# A nanobody against a winged helix domain

A protein surface that mixes hydrocarbon with polar groups sets a binder two tasks. It must cover the nonpolar side chains closely enough to exclude water, and it must do so without leaving polar groups stripped of their partners. The site considered here is such a surface, largely helical and rich in leucine, on a winged helix DNA-binding domain-containing protein from Actinomycetes. The binder is a 125-residue nanobody. All structures, and all gains, losses and ties in stability, are computed rather than measured.

Target sequence: MSVTEPTADALPQLEQLLLDPTRLTIVSLVSATNWCEFAFVRANAQLSDSALSKQLTTLGGAGLVEIRKGYVGRRPRTWVRATPAGRERLRTHLAGLQQIADRAQQAAAGLPDDDTDPGTGTSAS

Starting nanobody: QVQLVESGGGVVQPGRSLRLSCAASGSISNIVLMGWYRQAPGKQRELVASITSGGSYTNYADSVKGRFTISRDNSKNTMYLQMNSLKPEDTAVYYCYALQMTRPLSGFRIADVYWGQGTQVTVSS

In silico complex, binder last:
């Protein structure tokens, strides 16, 4: 007796939050280095302070990024990095998107050769 | 280079429908995700809907679930957004976007994001 999980198990897991291209860009930026300043992420994501702060709160609450506050001189600074789990989830998400794309392309390209010769399906090459 | 051309925007009364189209052209191989963003004047951009290559995975903002449907026609390299039961709150410029992975992920490559120029949707009595 065997129990088979349905089609949902055949699809790679995708990160719901990373389907938003803005959040994908943020996590990708901060995954490329260790700690990134808020201002660097803001400029490269082309967001306002409030928009980036909201995105970082969402991503931090999901465990994809870590936020650290500190100082440079007397000025407060905020630093962001991807968590180790966040880096892995990003990698898996992008690989999943690529697998889905590959399956779709293979289905379109892998159609039989116009069904021209099903009864003699060998090639003389 | 990927070019994205939106169409189908317009002015409609509340409760009516519109269908947006986004045609992709140029170097369109390996587009793994497409979707729609919208931005009302003075507001932040928000993700409306996204669809994977081949159409097997879709995602919607809570504000449009049950009213909007994203789909794509691979033979025409065109993505659609069917917008039913339109409300004044749906008034915005709608942008098509596409995520293209042009190289393998072996080096943690960031995928490229492309945007259309936008099409205006206005819902008013």
């Amino acid at each position: 007796m065997s129990v088979t999980e349905p089609t949902a198990d055949a699809l790679p897991q995708l990160e719901q939050l990373l389907l938003d291209p803005t959040r994908l860009t943020i996590v990708s930026l901060v995954s490329a280095t260790n700690w990134c300043e808020f201002a660097f992420v803001r400029a490269n994501a082309q967001l306002s302070d409030s928009a980036l702060s909201k995105q970082l709160t969402t991503l931090g609450g999901a465990g994809l990024v870590e936020i650290r506050k500190g100082y440079v001189g007397r000025r407060p600074r905020t630093w962001v990095r991807a968590t180790p789990a966040g880096r892995e989830r990003l990698r898996t998400h992008l690989a999943g998107l690529q697998q889905i794309a590959d399956r779709a392309q293979q289905a379109a390209a892998g159609l039989p050769d116009d069904d021209t010769d099903p009864g003699t399906g060998t090639s003389a090459s | 280079q990927v070019q994205l051309v939106e169409s189908g925007g317009g002015v409609v009364q509340p409760g009516r429908s519109l269908r947006l189209s986004c045609a992709a052209s140029g170097s369109i191989s390996n587009i793994v995700l497409m979707g729609w963003y919208r931005q009302a004047p003075g507001k932040q951009r928000e993700l409306v809907a996204s669809i994977t290559s081949g159409g097997s995975y879709t995602n919607y903002a809570d504000s449009v679930k049950g009213r909007f449907t994203i789909s794509r026609d691979n033979s025409k390299n065109t993505m659609y957004l069917q917008m039913n039961s339109l409300k004044p709150e749906d008034t915005a410029v709608y942008y098509c976007y596409a995520l293209q992975m042009t190289r393998p992920l072996s080096g943690f490559r960031i995928a490229d994001v492309y945007w259309g120029q936008g099409t205006q949707v206005t819902v008013s009595s």

Residues are numbered sequentially along each chain, not by an antibody convention. In the starting model, the nanobody's framework lies against target Asp20, Pro21 and Thr22. Its CDR1 and CDR2 loops reach target Leu19 and the helix bearing Leu97, Ile100 and Ala101, while CDR3 extends toward target Leu24 and Leu94. Every substitution is in the nanobody, and each mutant is compared with its parent, the best design up to that point.

## Met101Leu

Met101, in CDR3, rests against target Leu94 and Gln98. Replacing it with leucine is predicted to stabilize the complex, and the mutant becomes the parent.

Leucine meets the same target residues, so the gain probably lies in the quality of the fit. It is about as large as methionine but has fewer rotatable bonds, and may give up less freedom on settling against the helix.

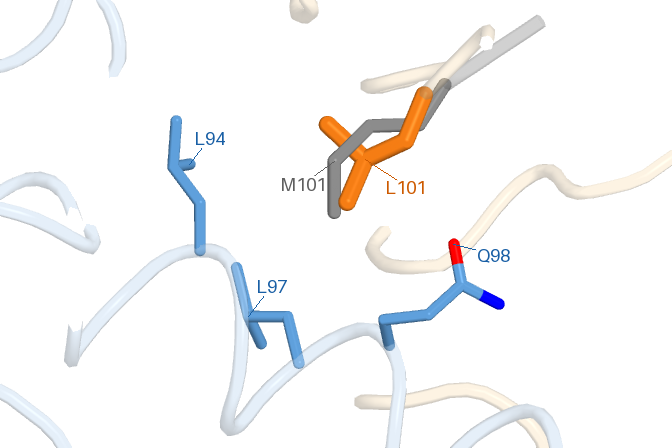
Met101Leu beside target Leu94, Leu97 and Gln98, with the old side chain in gray, the new one in orange and target residues in blue. In every panel, a dashed line is a polar contact in that particular model; the text counts only contacts that most of the models share.

## Leu99Ile, Ile110Leu and Ala111Glu

In the parent's CDR3, Leu99 contacts target Leu24, Ala111 grazes target Leu94, and Ile110 has no lasting partner. Together these substitutions are predicted to destabilize the complex, and none is kept.

The nanobody shifts on the target. Ile99 now meets target Pro21, Leu110 reaches target Gln46, and Glu111 finds no partner. Binder Phe108 gains target Leu24 and Thr25, but binder Tyr57 loses its hydrogen bond to target Gln16. A carboxylate is a plausible misfit beside a leucine, though the other substitutions may share the cost.

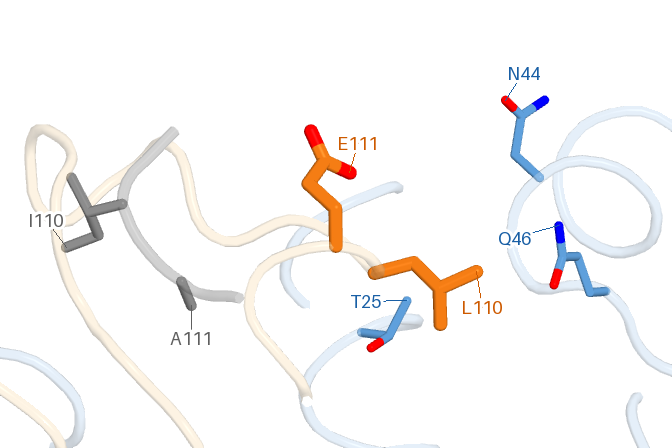
Ile110Leu and Ala111Glu near target Thr25, Asn44 and Gln46, with the old binder laid onto the new pose.

## Ser50Tyr and Tyr57Thr

Both positions lie in CDR2. Ser50 only brushes target Leu19, whereas Tyr57 covers target Leu14 and Leu19 and hydrogen-bonds to Gln16. The prediction is that the pair destabilizes the complex, so the parent stays.

Tyr50 does reach target Leu19, while Thr57 merely skims target Asp9. The nanobody moves, with binder Leu33 and Asn59 leaving target Leu19 and binder Gln44 leaving target Ala51. The new ring may displace its neighbors from a leucine they already cover.

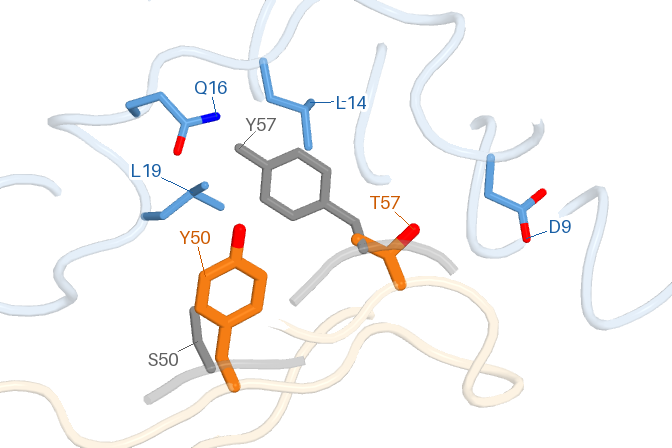
Tyr57Thr and Ser50Tyr with target Asp9, Leu14, Gln16 and Leu19.

## Asn30Leu and Thr52Ile

Asn30, in CDR1, hydrogen-bonds to target Gln98, and Thr52, in CDR2, lies against target Ile100. This mutant is predicted to destabilize the complex severely and is set aside.

The model cannot place the nanobody reliably, so no new contacts can be assigned. Both substitutions trade a small polar side chain for a bulkier hydrocarbon, and either might disturb the approach to the helix, but this is conjecture.

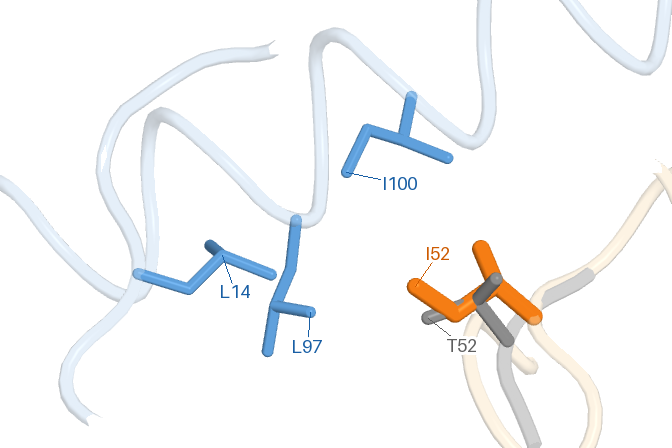
Thr52Ile near target Leu14, Leu97 and Ile100.

## Asn30His and Ile110Asn

Here Asn30, the partner of target Gln98, changes along with Ile110, which holds no regular contact. A large destabilization is predicted, and the parent is retained.

His30 loses the hydrogen bond and only grazes target Gln105, and Asn110 engages nothing. Binder Leu101 gains target Leu97, evidently without making up the deficit. The imidazole may fit poorly where the amide sat, although the contacts hardly explain so large an effect.

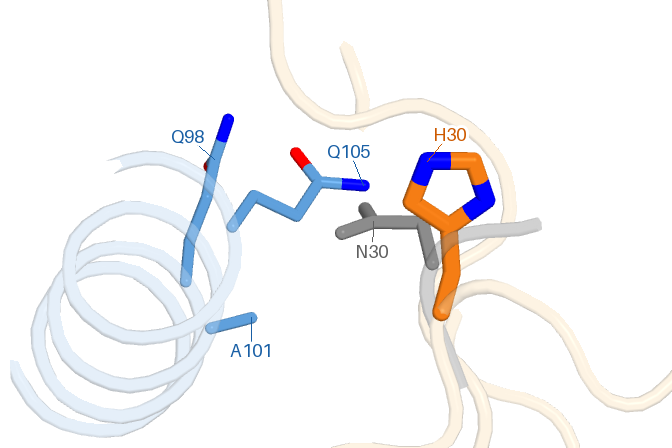
Asn30His with target Gln98, Ala101 and Gln105.

## Asn30Arg, Arg109Lys and Ile110Val

Asn30 and its bond to target Gln98 are varied again, with the unengaged Ile110 and with Arg109, a CDR3 residue that brushes target Ser28. The combination is predicted to destabilize the complex strongly and is not carried forward.

Neither Arg30 nor Lys109 keeps hold of the target. In an altered pose, Val110 meets target Ser28 and Leu94, and binder Ser50 bonds to the backbone of target Leu19. Binder Tyr37, Ser53 and Trp115, however, lose their packing against target Asp20, Ala101 and Pro21, respectively. Local gains seem to come at the expense of the wider fit.

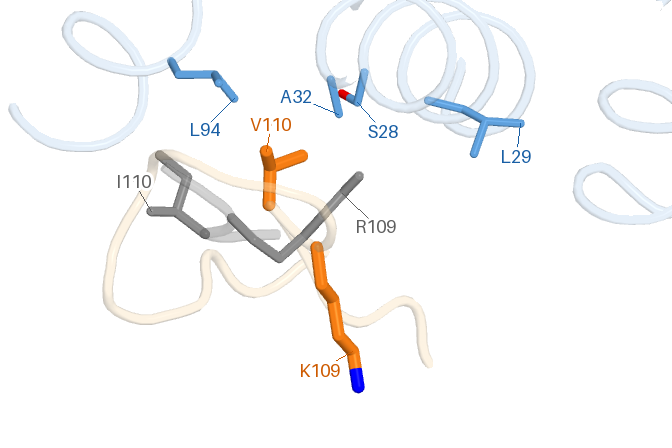
Ile110Val and Arg109Lys with target Ser28, Leu29, Ala32 and Leu94.

## Leu99Val, Leu105Ser and Ala111Pro

Within CDR3, Leu99 touches target Leu24, Leu105 has no persistent partner in this parent, and Ala111 lies at the edge of target Leu94. The three substitutions are predicted to stabilize the complex, and all pass into the new parent.

Val99 keeps the contact with target Leu24, and Ser105 stays off the target. Pro111 fits against both target Leu24 and Leu94, while binder Ile110 picks up target Ala32. Proline offers a compact nonpolar ring and restricts the backbone, which may suit this leucine patch better than the glutamate tried earlier. Its share of the gain is not isolated.

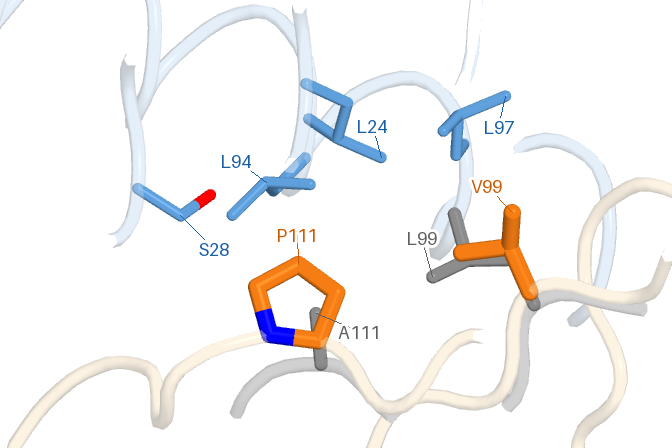
Ala111Pro and Leu99Val with target Leu24, Ser28, Leu94 and Leu97.

## Leu33Ala, Ser56Tyr and Arg103Pro

Leu33, in CDR1, contacts target Leu19, and Ser56, in CDR2, skims target Leu11 and Ile100. In CDR3, Arg103 lies along target Gln98 and forms a salt bridge with target Asp102. The mutant is predicted to leave stability about the same, and the parent stands.

Tyr56 spreads over target Leu11, Ile100, Arg103 and Ala104, but Ala33 and Pro103 fall out of contact. Binder Thr52 loses target Ile100, and binder Tyr57 trades target Gln16 and Leu19 for Ile100 and the Pro12 backbone. The added aromatic surface may simply offset what is given up.

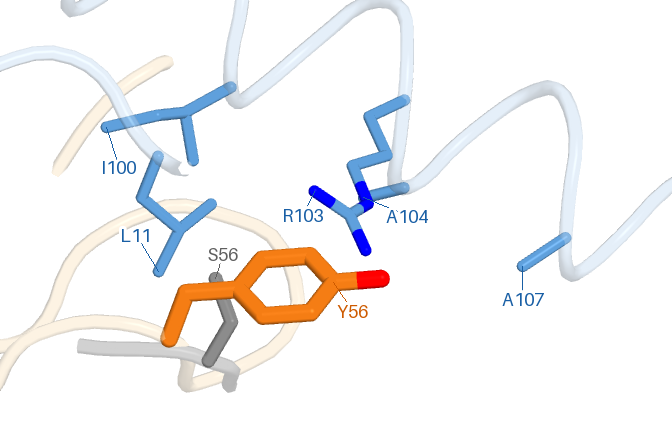
Ser56Tyr with target Leu11, Ile100, Arg103, Ala104 and Ala107.

## Ser50Ala, Tyr57Ala and Asn59Ser

These CDR2 residues surround target Leu19: Ser50 lightly, Asn59 and Tyr57 more closely, with the tyrosine also engaging target Leu14 and Gln16. Shrinking all three is predicted to have little effect on stability, and the parent is kept.

Both alanines stand clear of the target. Ser59 takes over the hydrogen bond to target Gln16, while binder Leu33 and Gln44 gain target Leu97 and Lys54, respectively. Either these contacts compensate or the tyrosine contributes less than its size suggests.

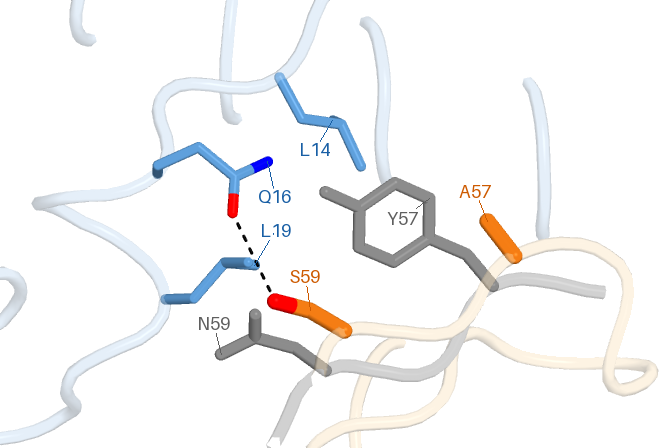
Tyr57Ala and Asn59Ser with target Leu14, Gln16 and Leu19.

## Ser53Ala and Arg109Leu

Ser53, in CDR2, sits against target Ala101, and Arg109 now just reaches target Leu94. This pair is predicted to stabilize the complex, making the mutant the parent.

Ala53 keeps its place at target Ala101, and Leu109 lies against target Leu94 and Gln98. Binder Leu101 regains target Gln98, though binder Ile110 releases target Ala32. Each substitution removes a polar or charged group from beside a hydrocarbon side chain, which probably makes the surface easier to bury. Either or both may be responsible.

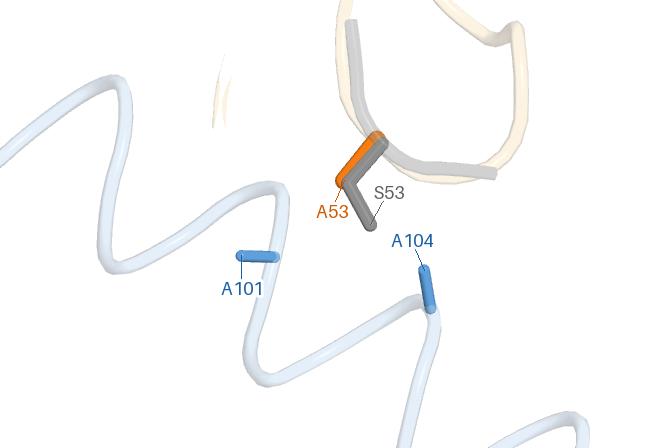
Ser53Ala with target Ala101 and Ala104.

## Ile28Thr, Ser56Ala and Thr58Ile

Ile28 in CDR1 and Thr58 in CDR2 have no regular target partners, and Ser56 only grazes target Leu11 and Ile100. No appreciable change in stability is predicted, so the substitutions are dropped.

Thr28 and Ile58 remain unengaged and Ala56 stays marginal, as would be expected of peripheral positions. Binder Tyr57 slips off target Leu19 at no evident net cost.

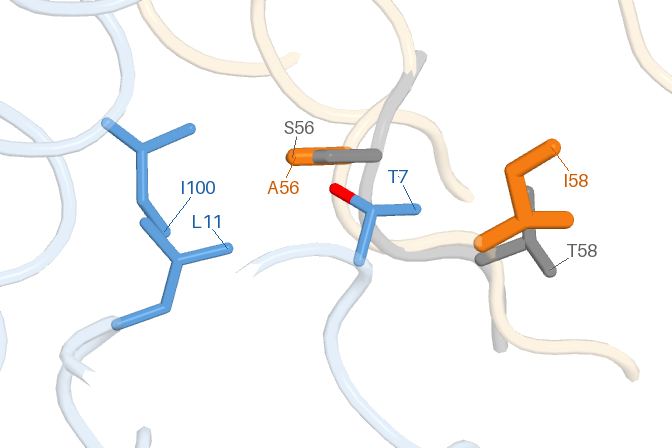
Ser56Ala and Thr58Ile with target Thr7, Leu11 and Ile100.

## Asn30Ser and Tyr97Ala

Asn30 bonds to target Gln98. Tyr97, at the base of CDR3, bonds to the backbone of target Leu19 and rests against Pro21. The mutant is predicted to be about as stable as the parent, which remains in place.

Ser30 retains only a glancing contact with target Gln98, and Ala97 has none with the target. Other binder residues appear to fill in: Leu33 reaches target Pro21, and Ser50 and Tyr37 bond to the backbone of target Leu19 and Thr22, respectively. Some contacts with target Gln16, Asp20 and Ile100 lapse. Since the hydrogen bond at position 30 can be spared here, the earlier losses with leucine, histidine and arginine may reflect their bulk, or the accompanying substitutions.

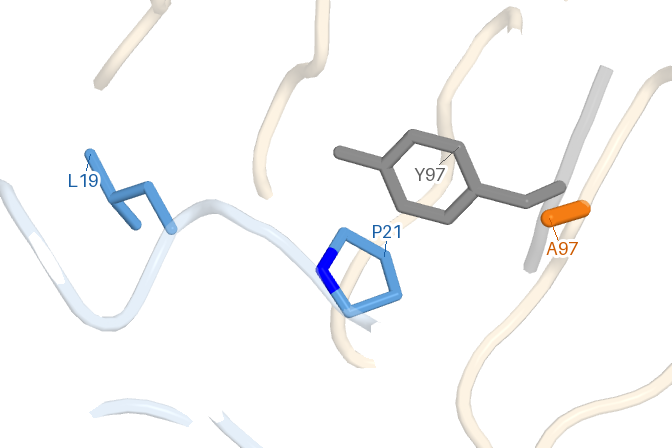
Tyr97Ala with target Leu19 and Pro21.

## Ser56Ala, Gln100Arg and Phe108Thr

Ser56 borders target Leu11 and Ile100. In CDR3, Gln100 makes no lasting contact and Phe108 leans on target Arg91. These substitutions are predicted neither to stabilize nor to destabilize the complex appreciably, and are not adopted.

Ala56 settles against target Leu11, Arg100 and Thr108 are unengaged, and binder Leu109 loses target Gln98. The contact between the phenyl ring and target Arg91 appears dispensable in this setting.

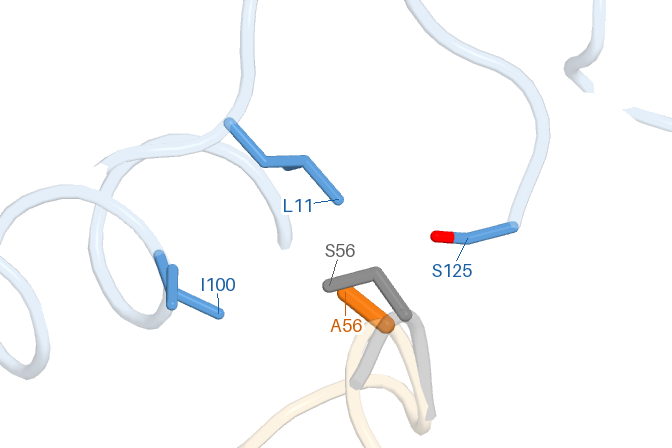
Ser56Ala with target Leu11, Ile100 and Ser125.

## Tyr57Gly

In this parent, Tyr57 spans target Leu11, Leu14 and Leu19 and hydrogen-bonds to Gln16. Removing the whole side chain is predicted to leave stability essentially unchanged, and the parent keeps its tyrosine.

Gly57 makes no lasting contact, and no new ones arise elsewhere. The tyrosine therefore seems to add little, perhaps because its partners lie mostly in a loop that is costly to hold still. This also makes Ser50Tyr the likelier cause of the loss seen with Tyr57Thr.

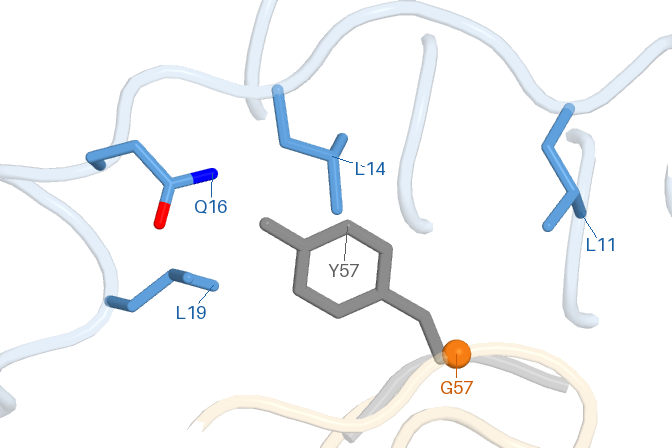
Tyr57Gly with target Leu11, Leu14, Gln16 and Leu19.

## Thr52Ile and Tyr97Ile

Thr52 contacts target Ile100, while Tyr97 engages target Pro21 and the Leu19 backbone. Placing isoleucine at both is predicted to destabilize the complex greatly, and the parent is retained.

Ile52 touches target Leu97 as well as Ile100, and Ile97 keeps target Pro21 without the hydrogen bond. Binder Val32 loses target Ala101, binder Val99 moves from target Leu24 to Pro21, and binder Tyr37 exchanges packing at target Asp20 for a bond to the Thr22 backbone. Alanine was tolerated at position 97, and both mutants containing Thr52Ile fare very poorly, so suspicion falls on Ile52. It may wedge the loops away from the helix, though it is never tested alone.

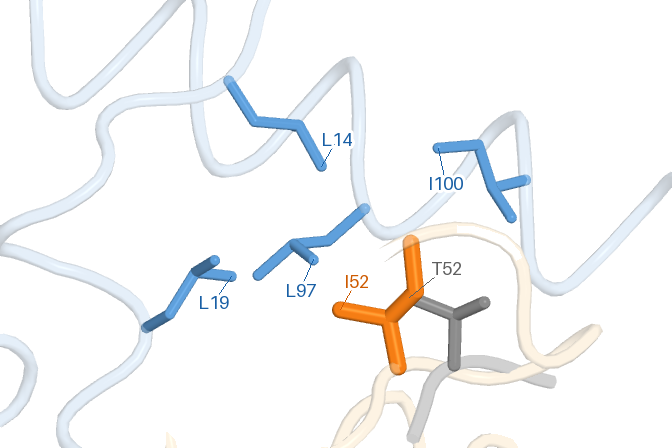
Thr52Ile with target Leu14, Leu19, Leu97 and Ile100.

## The resulting design

The best design carries Ser53Ala, Leu99Val, Met101Leu, Leu105Ser, Arg109Leu and Ala111Pro. It is predicted to form a much more stable complex than the starting nanobody, and its interface is modelled with confidence.

Final nanobody: QVQLVESGGGVVQPGRSLRLSCAASGSISNIVLMGWYRQAPGKQRELVASITAGGSYTNYADSVKGRFTISRDNSKNTMYLQMNSLKPEDTAVYYCYAVQLTRPSSGFLIPDVYWGQGTQVTVSS

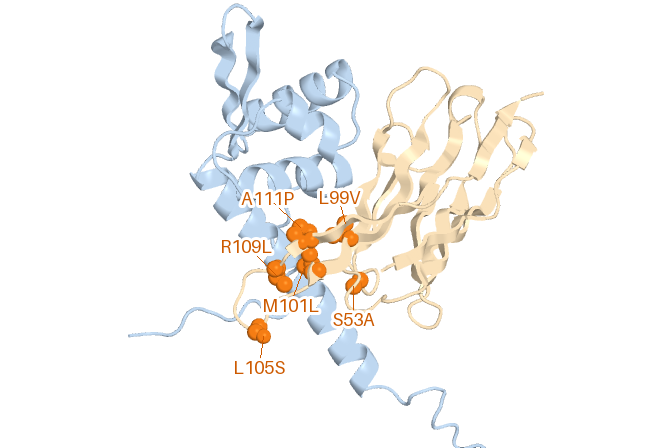
The whole final complex, with the target in pale blue, the binder in pale orange and side chains that differ from the start as orange spheres.

## What the target asks of a binder

The predictions favor compact nonpolar side chains against the target's helices. Binder Leu101, Leu109 and Pro111 gather around target Leu94, Val99 meets target Leu24, and Val32 and Ala53 meet target Ala101. Of the substitutions involved, only Met101Leu is shown to help by itself. Beside target Asp20, Pro21 and Thr22, the final model retains the hydrogen bonding of framework Tyr37 and the aromatic surface of Trp115, neither of which is varied.

The predictions also favor small polar residues at binder positions 30 and 52: asparagine or serine facing target Gln98, and threonine facing target Ile100. Larger residues there, tyrosine at position 50 and glutamate at 111 appear only in destabilized mutants and are best avoided, though each comes with other substitutions. Binder positions 56 and 57 are permissive, and the rings of Tyr97 and Phe108 can be lost in the combinations tried. On this surface, predicted stability seems to depend more on a close fit around the helical leucines than on the sheer extent of contact.